# Mutations in a nanobody directed at a YCII-related domain

A surface where a helix lies beside a β-strand poses a mixed chemical problem. A binder must satisfy backbone hydrogen-bonding groups, cover nonpolar side chains and accommodate nearby charges, all while displacing water. The site examined here, on a YCII-related domain-containing protein from Actinomycetes, was such a surface. All structures and binding changes were computed from predicted interfaces, and none was measured.

Target sequence: MFLITLTYVAPLETIDSLRAAHYDNPDGVFAKGLVRLAGPLVPRTGGLIVAEGERAEIEAAVATDPFVTSGAATVQITEFTATRNEFVGRAG

Starting nanobody (VHH, 124 residues): QVQLQESGGGLVQAGGSLRLSCTTSGFTSRTLESSWFRQAPGEEREFVGAIRDSDDSTDYADSVKGRFTISRDNAKNTFYLQMNSLKTEDTAVYYCAKLGADVNGNTIIMIHYWGQGTQVTVSS

Structure prediction before any mutation:
Amino acid sequence: MFLITLTYVAPLETIDSLRAAHYDNPDGVFAKGLVRLAGPLVPRTGGLIVAEGERAEIEAAVATDPFVTSGAATVQITEFTATRNEFVGRAG
Amino acid sequence: QVQLQESGGGLVQAGGSLRLSCTTSGFTSRTLESSWFRQAPGEEREFVGAIRDSDDSTDYADSVKGRFTISRDNAKNTFYLQMNSLKTEDTAVYYCAKLGADVNGNTIIMIHYWGQGTQVTVSS
């Protein structure tokens, strides 16, 4: 499991202009089906993504993110072991 | 001590060409991408183009496609921006950048390291 932490370093107007590309990125974590939970921080200073996959796969996908490649955000990727998962899958 | 230094900026007439260089040193962790950005007065910094360090694949902003080319010379720790068919709207401070992938324990940090900038002025 990976915690992907985005920290915005561009104005929210720039972040908003990139948001569609961030979610629709064909090489990104969303299109590859790796994401388990995601959303913006409160307040909107960044975002969090919880993802599952191999470290190399997660790293490669995140490196293509338009927020990252544009320089609009910095990213931290932290691996952790999910010893508890209390979310009941809606499909499963 | 990561350092990036641009060179080759200056004044050029519209339709002309200019080649920018970015010399890098001090990287101890791997890098993912070498890139160019630009910023005109009163505007946000915009992406110009990038070359991926792993396979030399390139990507360019639509406004510069077909006119600008990025290349690398790894023996000199240098990458370049060849700018052809310059327009007055290309006038900006140009920044080179490297996207680093620094490892700190169980965390990977992806952040750009920036040069100081070089002025490019395109006159009509």
């Amino acid at each position: 499991m990976f915690l992907i932490t985005l920290t915005y370093v561009a104005p929210l107007e720039t972040i908003d202009s990139l948001r569609a590309a961030h979610y629709d990125n064909p090489d990104g974590v969303f299109a590859k089906g790796l994401v388990r939970l995601a959303g913006p921080l409160v307040p909107r200073t960044g975002g969090l993504i919880v993802a599952e996959g191999e470290r190399a796969e997660i790293e490669a996908a995140v490196a293509t993110d338009p927020f990252v490649t544009s320089g609009a955000a910095t990213v931290q990727i932290t691996e952790f072991t999910a010893t508890r998962n209390e979310f009941v899958g809606r499909a499963g | 001590q990561v350092q990036l230094q641009e060179s080759g900026g200056g004044l050029v007439q519209a339709g002309g060409s200019l080649r920018l260089s970015c010399t890098t040193s001090g990287f101890t962790s791997r890098t993912l991408e070498s890139s160019w950005f630009r910023q005109a007065p009163g505007e946000e910094r915009e992406f110009v183009g990038a070359i991926r360090d792993s396979d030399d694949s390139t990507d360019y902003a639509d406004s510069v496609k077909g006119r600008f080319t990025i290349s690398r010379d790894n023996a000199k720790n240098t990458f370049y921006l060849q700018m052809n068919s310059l327009k007055t709207e290309d006038t900006a401070v140009y920044y080179c950048a490297k996207l680093g992938a620094d490892v700190n324990g169980n965390t990977i940090i992806m952040i750009h390291y920036w040069g100081q900038g070089t002025q490019v002025t395109v006159s009509s």

Residues were numbered sequentially along each chain, without an antibody numbering scheme. In the starting model, the binder's CDR3 loop ran along a target strand, its Ile108 and Met110 forming backbone hydrogen bonds with target Ile77 and Val75, respectively. Each candidate carried mutations in the binder and was compared with its parent, the best design up to that point.

## Asn106→Ile

Asn106, in CDR3, made only glancing contact with target Arg55, Ile77, Thr78 and Glu79. Asn106→Ile was judged a loss for predicted binding and was not kept. The candidate could not be placed reliably on the target, so no new contacts were available to explain the result.

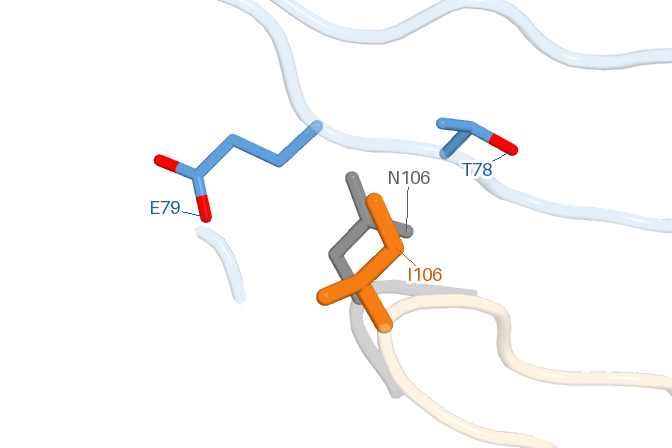
Asn106→Ile beside target Thr78 and Glu79, with the old side chain in gray, the new one in orange and target residues in blue. Here and below, any dashes link polar atoms that lie close in one sampled model; the description keeps to bonds found in a majority of the models.

## Arg30→Lys and Met110→Ser

Arg30, in CDR1, formed a salt bridge with target Glu59, while Met110 lay against target Glu59, Val62, Ala63, Val75 and Ile77. Carrying Arg30→Lys and Met110→Ser, the nanobody was predicted to be a far weaker binder than the parent, which was retained.

No dependable model of the complex emerged. Lysine preserves the positive charge, whereas serine is too small and polar to cover a largely nonpolar patch. Position 110 was therefore the likelier cause, although the mutations were not separated.

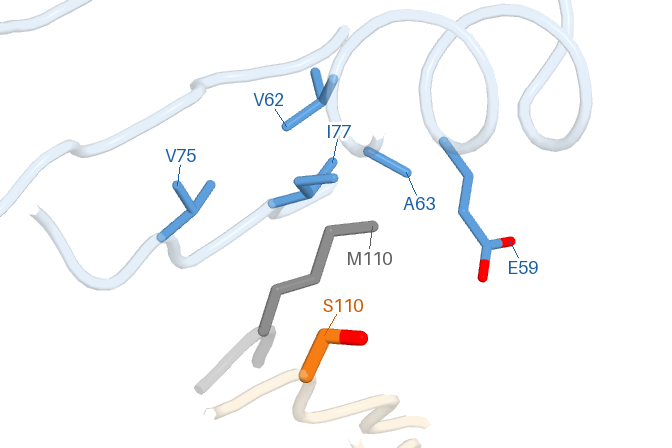
Met110→Ser laid onto the parent's pose, with target Glu59, Val62, Ala63, Val75 and Ile77.

## Glu33→Phe and Leu99→Asp

Glu33, in CDR1, grazed target Thr69, and Leu99, in CDR3, rested against target Val68. After Glu33→Phe and Leu99→Asp, the binder was expected to hold the target much more loosely than the parent did, and both mutations were dropped.

The binding geometry was uncertain. Burying a carboxylate against valine would cost hydration without providing a polar partner, but a penalty from the bulky phenylalanine could not be excluded.

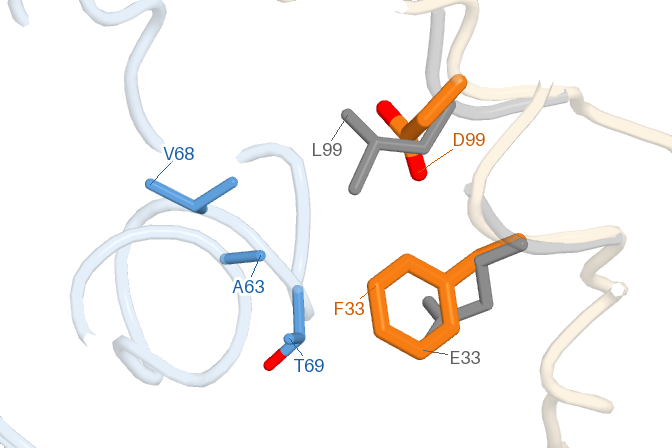
Glu33→Phe and Leu99→Asp superimposed on the parent's pose, with target Ala63, Val68 and Thr69.

## Glu33→His, Asn106→Leu and Ile108→Gln

Binder Glu33 and Asn106 lay at the margins of the interface, whereas Ile108 contacted target Glu59 and paired with the backbone of target Ile77. When evaluated together, Glu33→His, Asn106→Leu and Ile108→Gln hurt predicted binding severely, and the parent stood.

The model gave no trustworthy placement. Isoleucine favors an extended backbone, so its loss may have loosened the strand pairing, though any of the three mutations could have contributed.

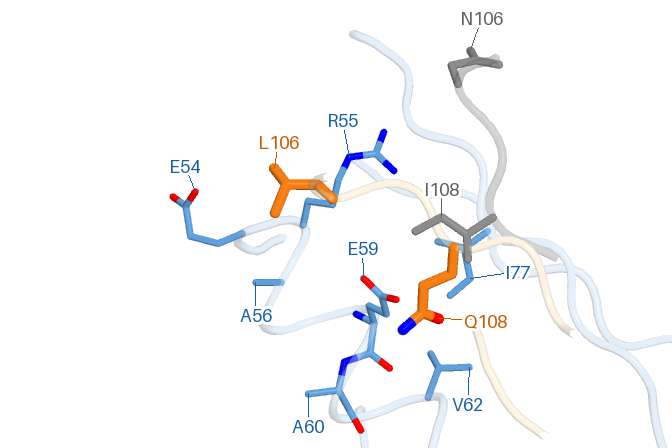
Ile108→Gln and Asn106→Leu laid onto the parent's pose, with target Glu54, Arg55, Ala56, Glu59, Ala60, Val62 and Ile77.

## Thr107→Val and Met110→Tyr

In CDR3, Thr107 leaned on target Gln76 and hydrogen-bonded to target Thr78, while Met110 covered the patch between helix and strand. Thr107→Val with Met110→Tyr counted as a setback for computed binding and was discarded.

The new contacts could not be established. Valine lacks threonine's hydrogen-bonding hydroxyl, and tyrosine may have brought a hydroxyl into nonpolar surroundings. Either change could have accounted for the decline.

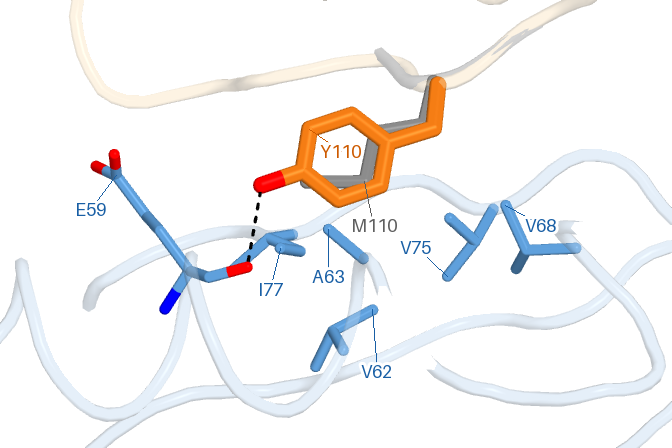
Met110→Tyr among target Glu59, Val62, Ala63, Val68, Val75 and Ile77.

## Ile109→Thr and Met110→Phe

Ile109, next to Met110 in CDR3, only brushed target Val75 and Gln76. With Ile109→Thr and Met110→Phe, the nanobody was predicted to be a stronger binder than the parent, and it became the new parent.

Phe110 kept the methionine's contacts, including the backbone bond to target Val75, and also reached target Val68. Thr109 settled against target Gln76. The nonpolar ring plausibly covered the patch more completely, but its contribution was not isolated from that of the threonine.

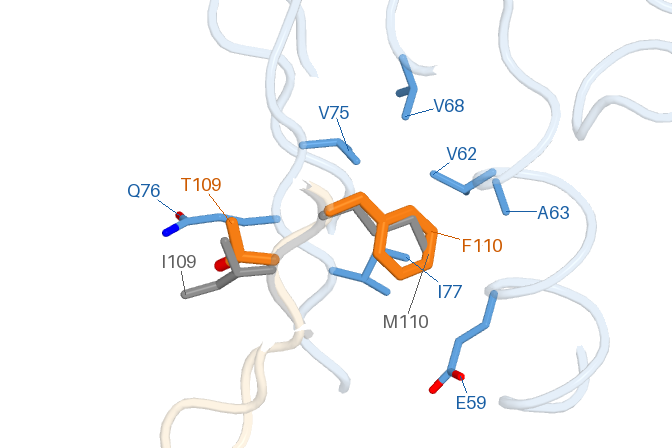
Met110→Phe and Ile109→Thr with target Glu59, Val62, Ala63, Val68, Val75, Gln76 and Ile77.

## Leu32→Gln, Phe110→Gln and Ile111→Thr

Leu32, in CDR1, lightly touched target Ala63. In CDR3, Phe110 occupied the nonpolar patch and Ile111 lay against target Thr74. After Leu32→Gln, Phe110→Gln and Ile111→Thr, the modelled hold on the target was far looser than the parent's, and none was kept.

The complex could not be modelled with confidence. Three nonpolar side chains had become polar at once, which suggested a loss of hydrophobic burial without identifying the position responsible.

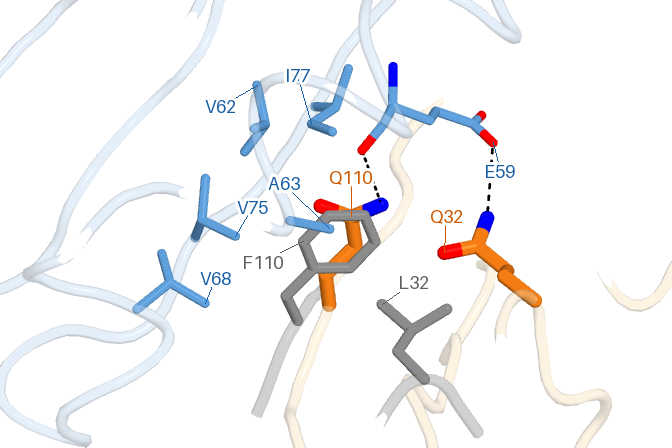
Phe110→Gln and Leu32→Gln with target Glu59, Val62, Ala63, Val68, Val75 and Ile77.

## Thr107→Asn, Phe110→Glu and Ile111→Val

Binder Thr107 and Ile111 contacted the target at Gln76 and Thr78 and at Thr74, respectively, on either side of Phe110 in its patch. On evaluation, Thr107→Asn, Phe110→Glu and Ile111→Val greatly impaired predicted binding, leaving the parent unchanged.

No reliable arrangement was found. In the parent's geometry, Glu110 would have placed a negative charge among nonpolar side chains and near target Glu59, a likely penalty regardless of what the other mutations did.

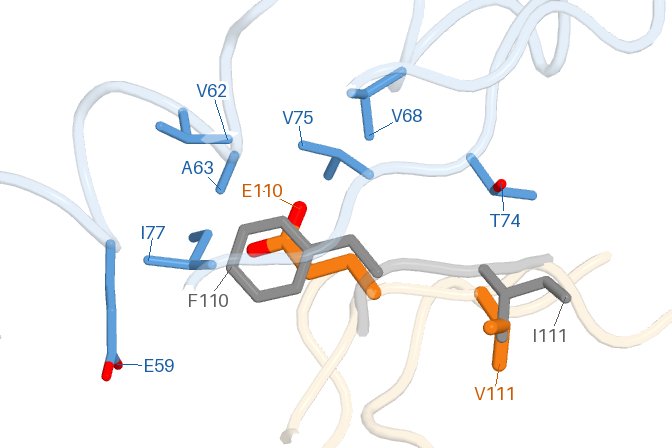
Phe110→Glu and Ile111→Val laid onto the parent's pose, with target Glu59, Val62, Ala63, Val68, Thr74, Val75 and Ile77.

## Val103→Thr

Val103, in CDR3, had no persistent contact with the target. Val103→Thr was judged neutral for predicted binding, and the parent was retained. Threonine likewise found no steady partner, as might be expected for a similarly sized side chain outside the contact surface.

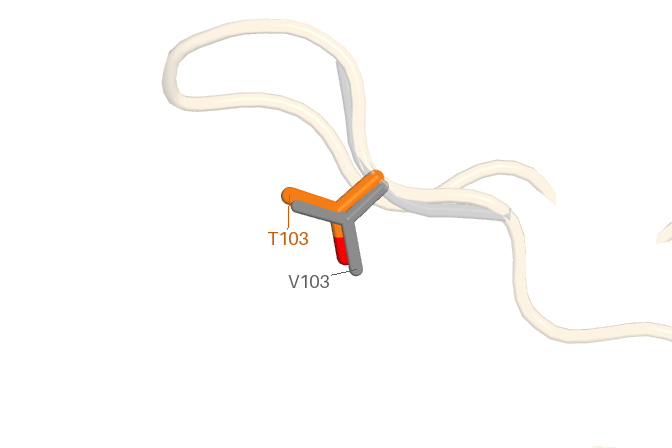
Val103→Thr, with no target residue close enough to be drawn.

## His112→Ser

His112, near the end of CDR3, rested against target Thr69. Carrying His112→Ser, the nanobody was expected to be a much weaker binder than the parent, and the mutation was rejected.

Although the candidate's position on the target was unresolved, the loss could be assigned to this single change. Serine was probably too short to replace the surface that the histidine ring had provided.

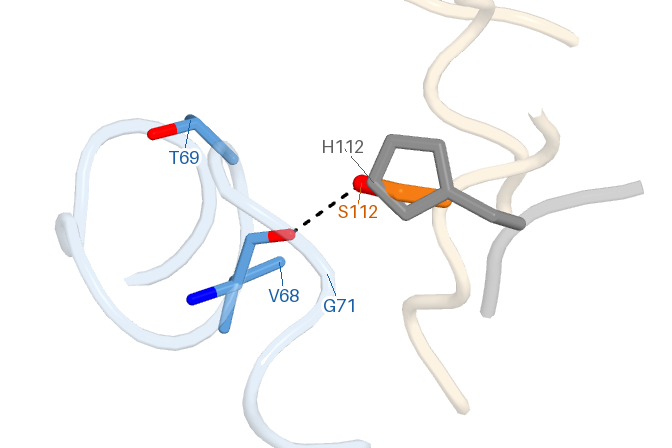
His112→Ser near target Val68, Thr69 and Gly71.

## Leu32→Val

Leu32 of CDR1 was in marginal contact with target Ala63. After Leu32→Val, the binder was predicted to hold the target more loosely than the parent did, so leucine stayed.

Val32 still grazed target Ala63, but binder Phe110 lost its contact with target Val68. This suggested that a larger side chain at position 32 helped to seat CDR3, even when it made little direct contact.

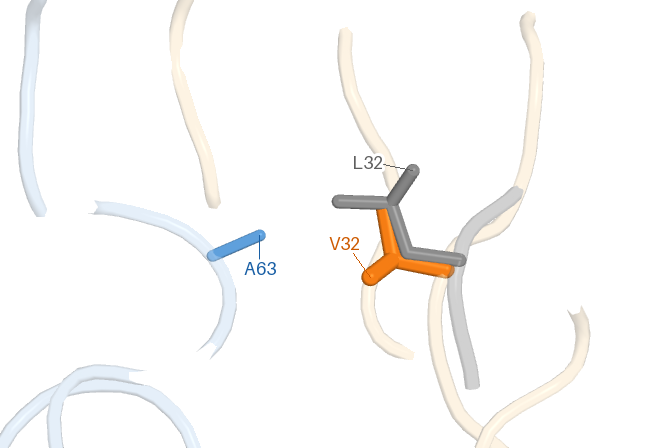
Leu32→Val beside target Ala63.

## Glu33→Tyr, Thr107→Ser and Ile111→Leu

Binder Glu33 skimmed target Thr69, Thr107 engaged target Gln76 and Thr78, and Ile111 contacted target Thr74. Evaluated as a set, Glu33→Tyr, Thr107→Ser and Ile111→Leu helped computed binding, and all three were carried forward.

Tyr33 lightly touched target Ala63 and Thr64. Ser107 and Leu111 preserved their predecessors' contacts, including the hydrogen bond to target Thr78, while binder Thr109 lost its packing against target Gln76. These contacts did not explain the gain.

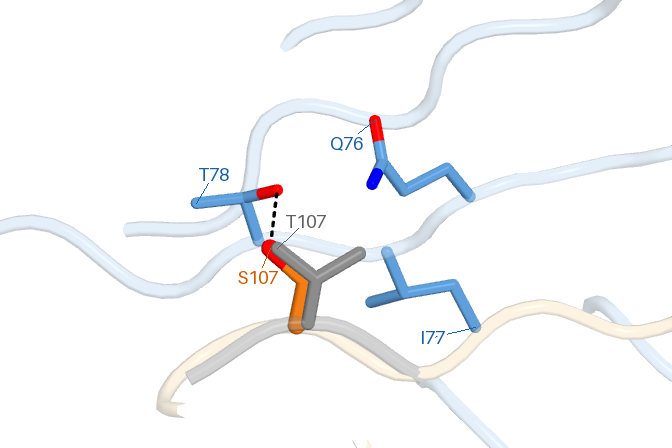
Thr107→Ser with target Gln76, Ile77 and Thr78.

## Leu32→Tyr and Val103→Asp

Binder Leu32 just reached target Ala63, and Val103 had no stable partner on the target. With Leu32→Tyr and Val103→Asp, the candidate was predicted to bind more strongly than the parent and replaced it.

Tyr32 hydrogen-bonded to target Glu59 and lay against both that residue and Ala63. Asp103 formed a salt bridge with target Arg55, although it also approached the like charge of Glu59. Elsewhere, binder Tyr33 closed onto target Thr64 and Thr69, and framework Phe47 met target Ser70. The salt bridge from Arg30 to target Glu59 was lost, as were hydrogen bonds from Glu44 to target Thr14 and from Ser107 to target Thr78. The new interactions apparently outweighed these losses, but neither mutation could be credited alone.

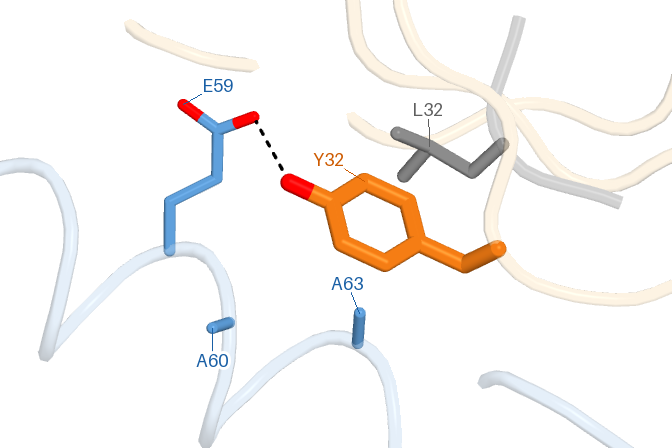
Leu32→Tyr with target Glu59, Ala60 and Ala63.

## Ser107→Met, Ile108→Gln and Thr109→Tyr

In this parent, Ser107 hydrogen-bonded to target Gln76, which Thr109 again contacted. Ile108 lay against target Arg55, Glu59 and Ile77 and maintained its backbone pairing. After Ser107→Met, Ile108→Gln and Thr109→Tyr, the predicted grip on the target was far looser, and the set was discarded.

No credible bound geometry was obtained. Replacing three consecutive residues with longer side chains may have disrupted the strand pairing. Ile108→Gln had now appeared in two large losses, though never alone.

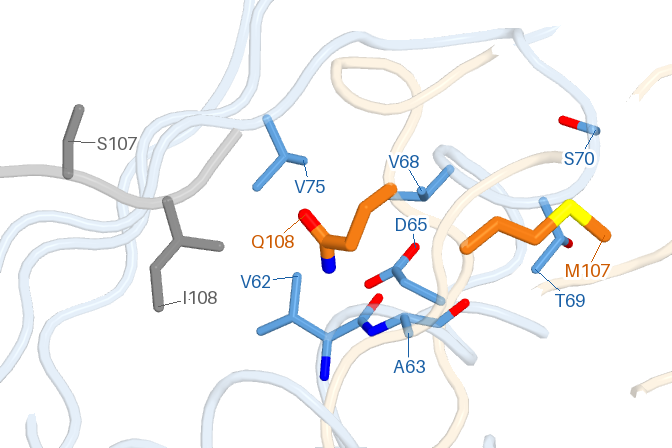
Ile108→Gln and Ser107→Met laid onto the parent's pose, with target Val62, Ala63, Asp65, Val68, Thr69, Ser70 and Val75.

## Arg52→Ser

Arg52, in CDR2, formed a salt bridge with target Asp27. Assessed on its own, Arg52→Ser hurt predicted binding greatly and was not adopted.

Ser52 made no lasting target contact. In addition, binder Tyr32 lost its hydrogen bond and packing with target Glu59, and Leu99 lost its packing with target Thr69. The salt bridge therefore seemed to help orient the binder for contacts made by the other loops.

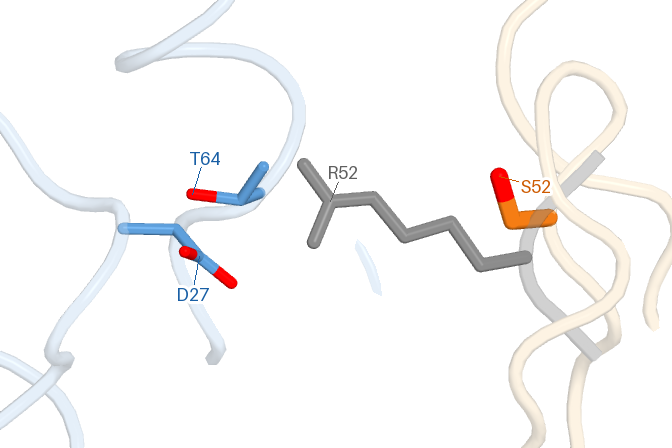
Arg52→Ser with target Asp27 and Thr64.

## Ser107→Gln and Phe110→His

Ser107 hydrogen-bonded to target Gln76, and Phe110 spanned target Glu59, Val62, Ala63, Val68, Val75 and Ile77. Carrying Ser107→Gln and Phe110→His, the nanobody was computed to be a far weaker binder than the parent, which remained in place.

Gln107 hydrogen-bonded to target Gln76 and Thr78. His110 kept the strand pairing and bonded to the backbone of target Glu59, but no longer contacted Val62 or Val68. Binder His112 gained packing with target Thr69, Ile108 lost packing with target Ile77, and Asp103 was no longer close to target Glu59. Added hydrogen bonds apparently failed to repay the lost nonpolar contact, although the two mutations' effects were not separable.

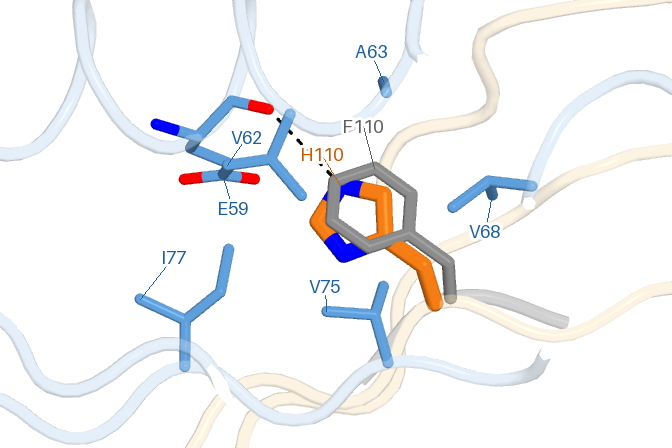
Phe110→His among target Glu59, Val62, Ala63, Val68, Val75 and Ile77.

## His112→Phe

In the current parent, His112 only skirted target Val68, Thr69 and Gly71. After His112→Phe, the binder was predicted to hold the target more tightly than the parent did, and the mutation was kept.

Phe112 lay closely against target Thr69 and Gly71. Together with the serine result, this suggested a preference for a broad, nonpolar side chain able to cover the threonine and the exposed backbone at the glycine.

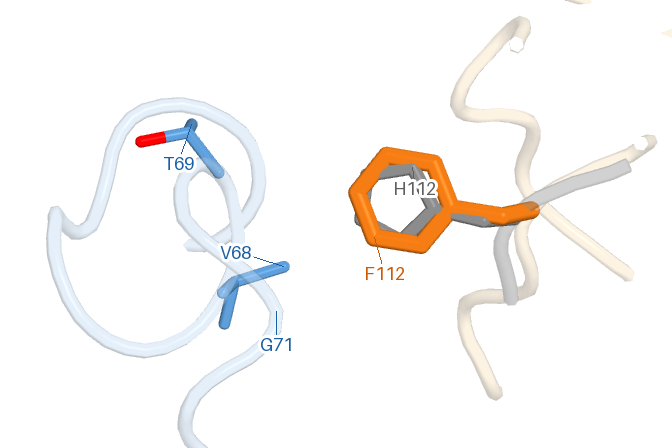
His112→Phe near target Val68, Thr69 and Gly71.

## The combined mutations and the target's preferences

The best design carried Leu32→Tyr, Glu33→Tyr, Val103→Asp, Thr107→Ser, Ile109→Thr, Met110→Phe, Ile111→Leu and His112→Phe. Its predicted binding was far better than that of the starting nanobody, and its interface was modelled with confidence.

Final sequence: QVQLQESGGGLVQAGGSLRLSCTTSGFTSRTYYSSWFRQAPGEEREFVGAIRDSDDSTDYADSVKGRFTISRDNAKNTFYLQMNSLKTEDTAVYYCAKLGADDNGNSITFLFYWGQGTQVTVSS

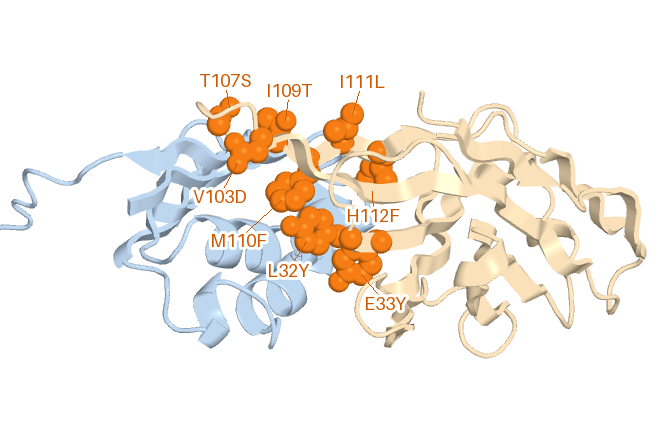
The whole final complex, with the target in pale blue, the binder in pale orange and side chains that differ from the start as orange spheres.

The predictions favored a nonpolar core supplied by CDR3. Phe110 covered the patch formed by target Val62, Ala63, Val68, Val75 and Ile77, Leu99 and Phe112 flanked target Thr69, and Ile108 paired with the backbone of target Ile77. Small hydroxyl-bearing residues at binder positions 107 and 109 accommodated target Gln76.

Around this core, the favored design set Tyr32 against target Glu59, Tyr33 against target Thr64 and Thr69, and framework Phe37 and Phe47 against target Ser70. Binder Arg52 and Asp103 complemented the charges of target Asp27 and Arg55, respectively. Single mutations supported arginine at 52, phenylalanine at 112 and a side chain larger than valine at 32, whereas the other preferences rested on combined mutations or contacts alone.

The predictions disfavored shortening binder position 52 or 112 to serine. They also went against every candidate with a polar or charged group at 110, aspartate at 99, glutamine at 108 or an aliphatic residue at 106. Overall, they favored adding hydrogen bonds and salt bridges at the rim while keeping the nonpolar center covered.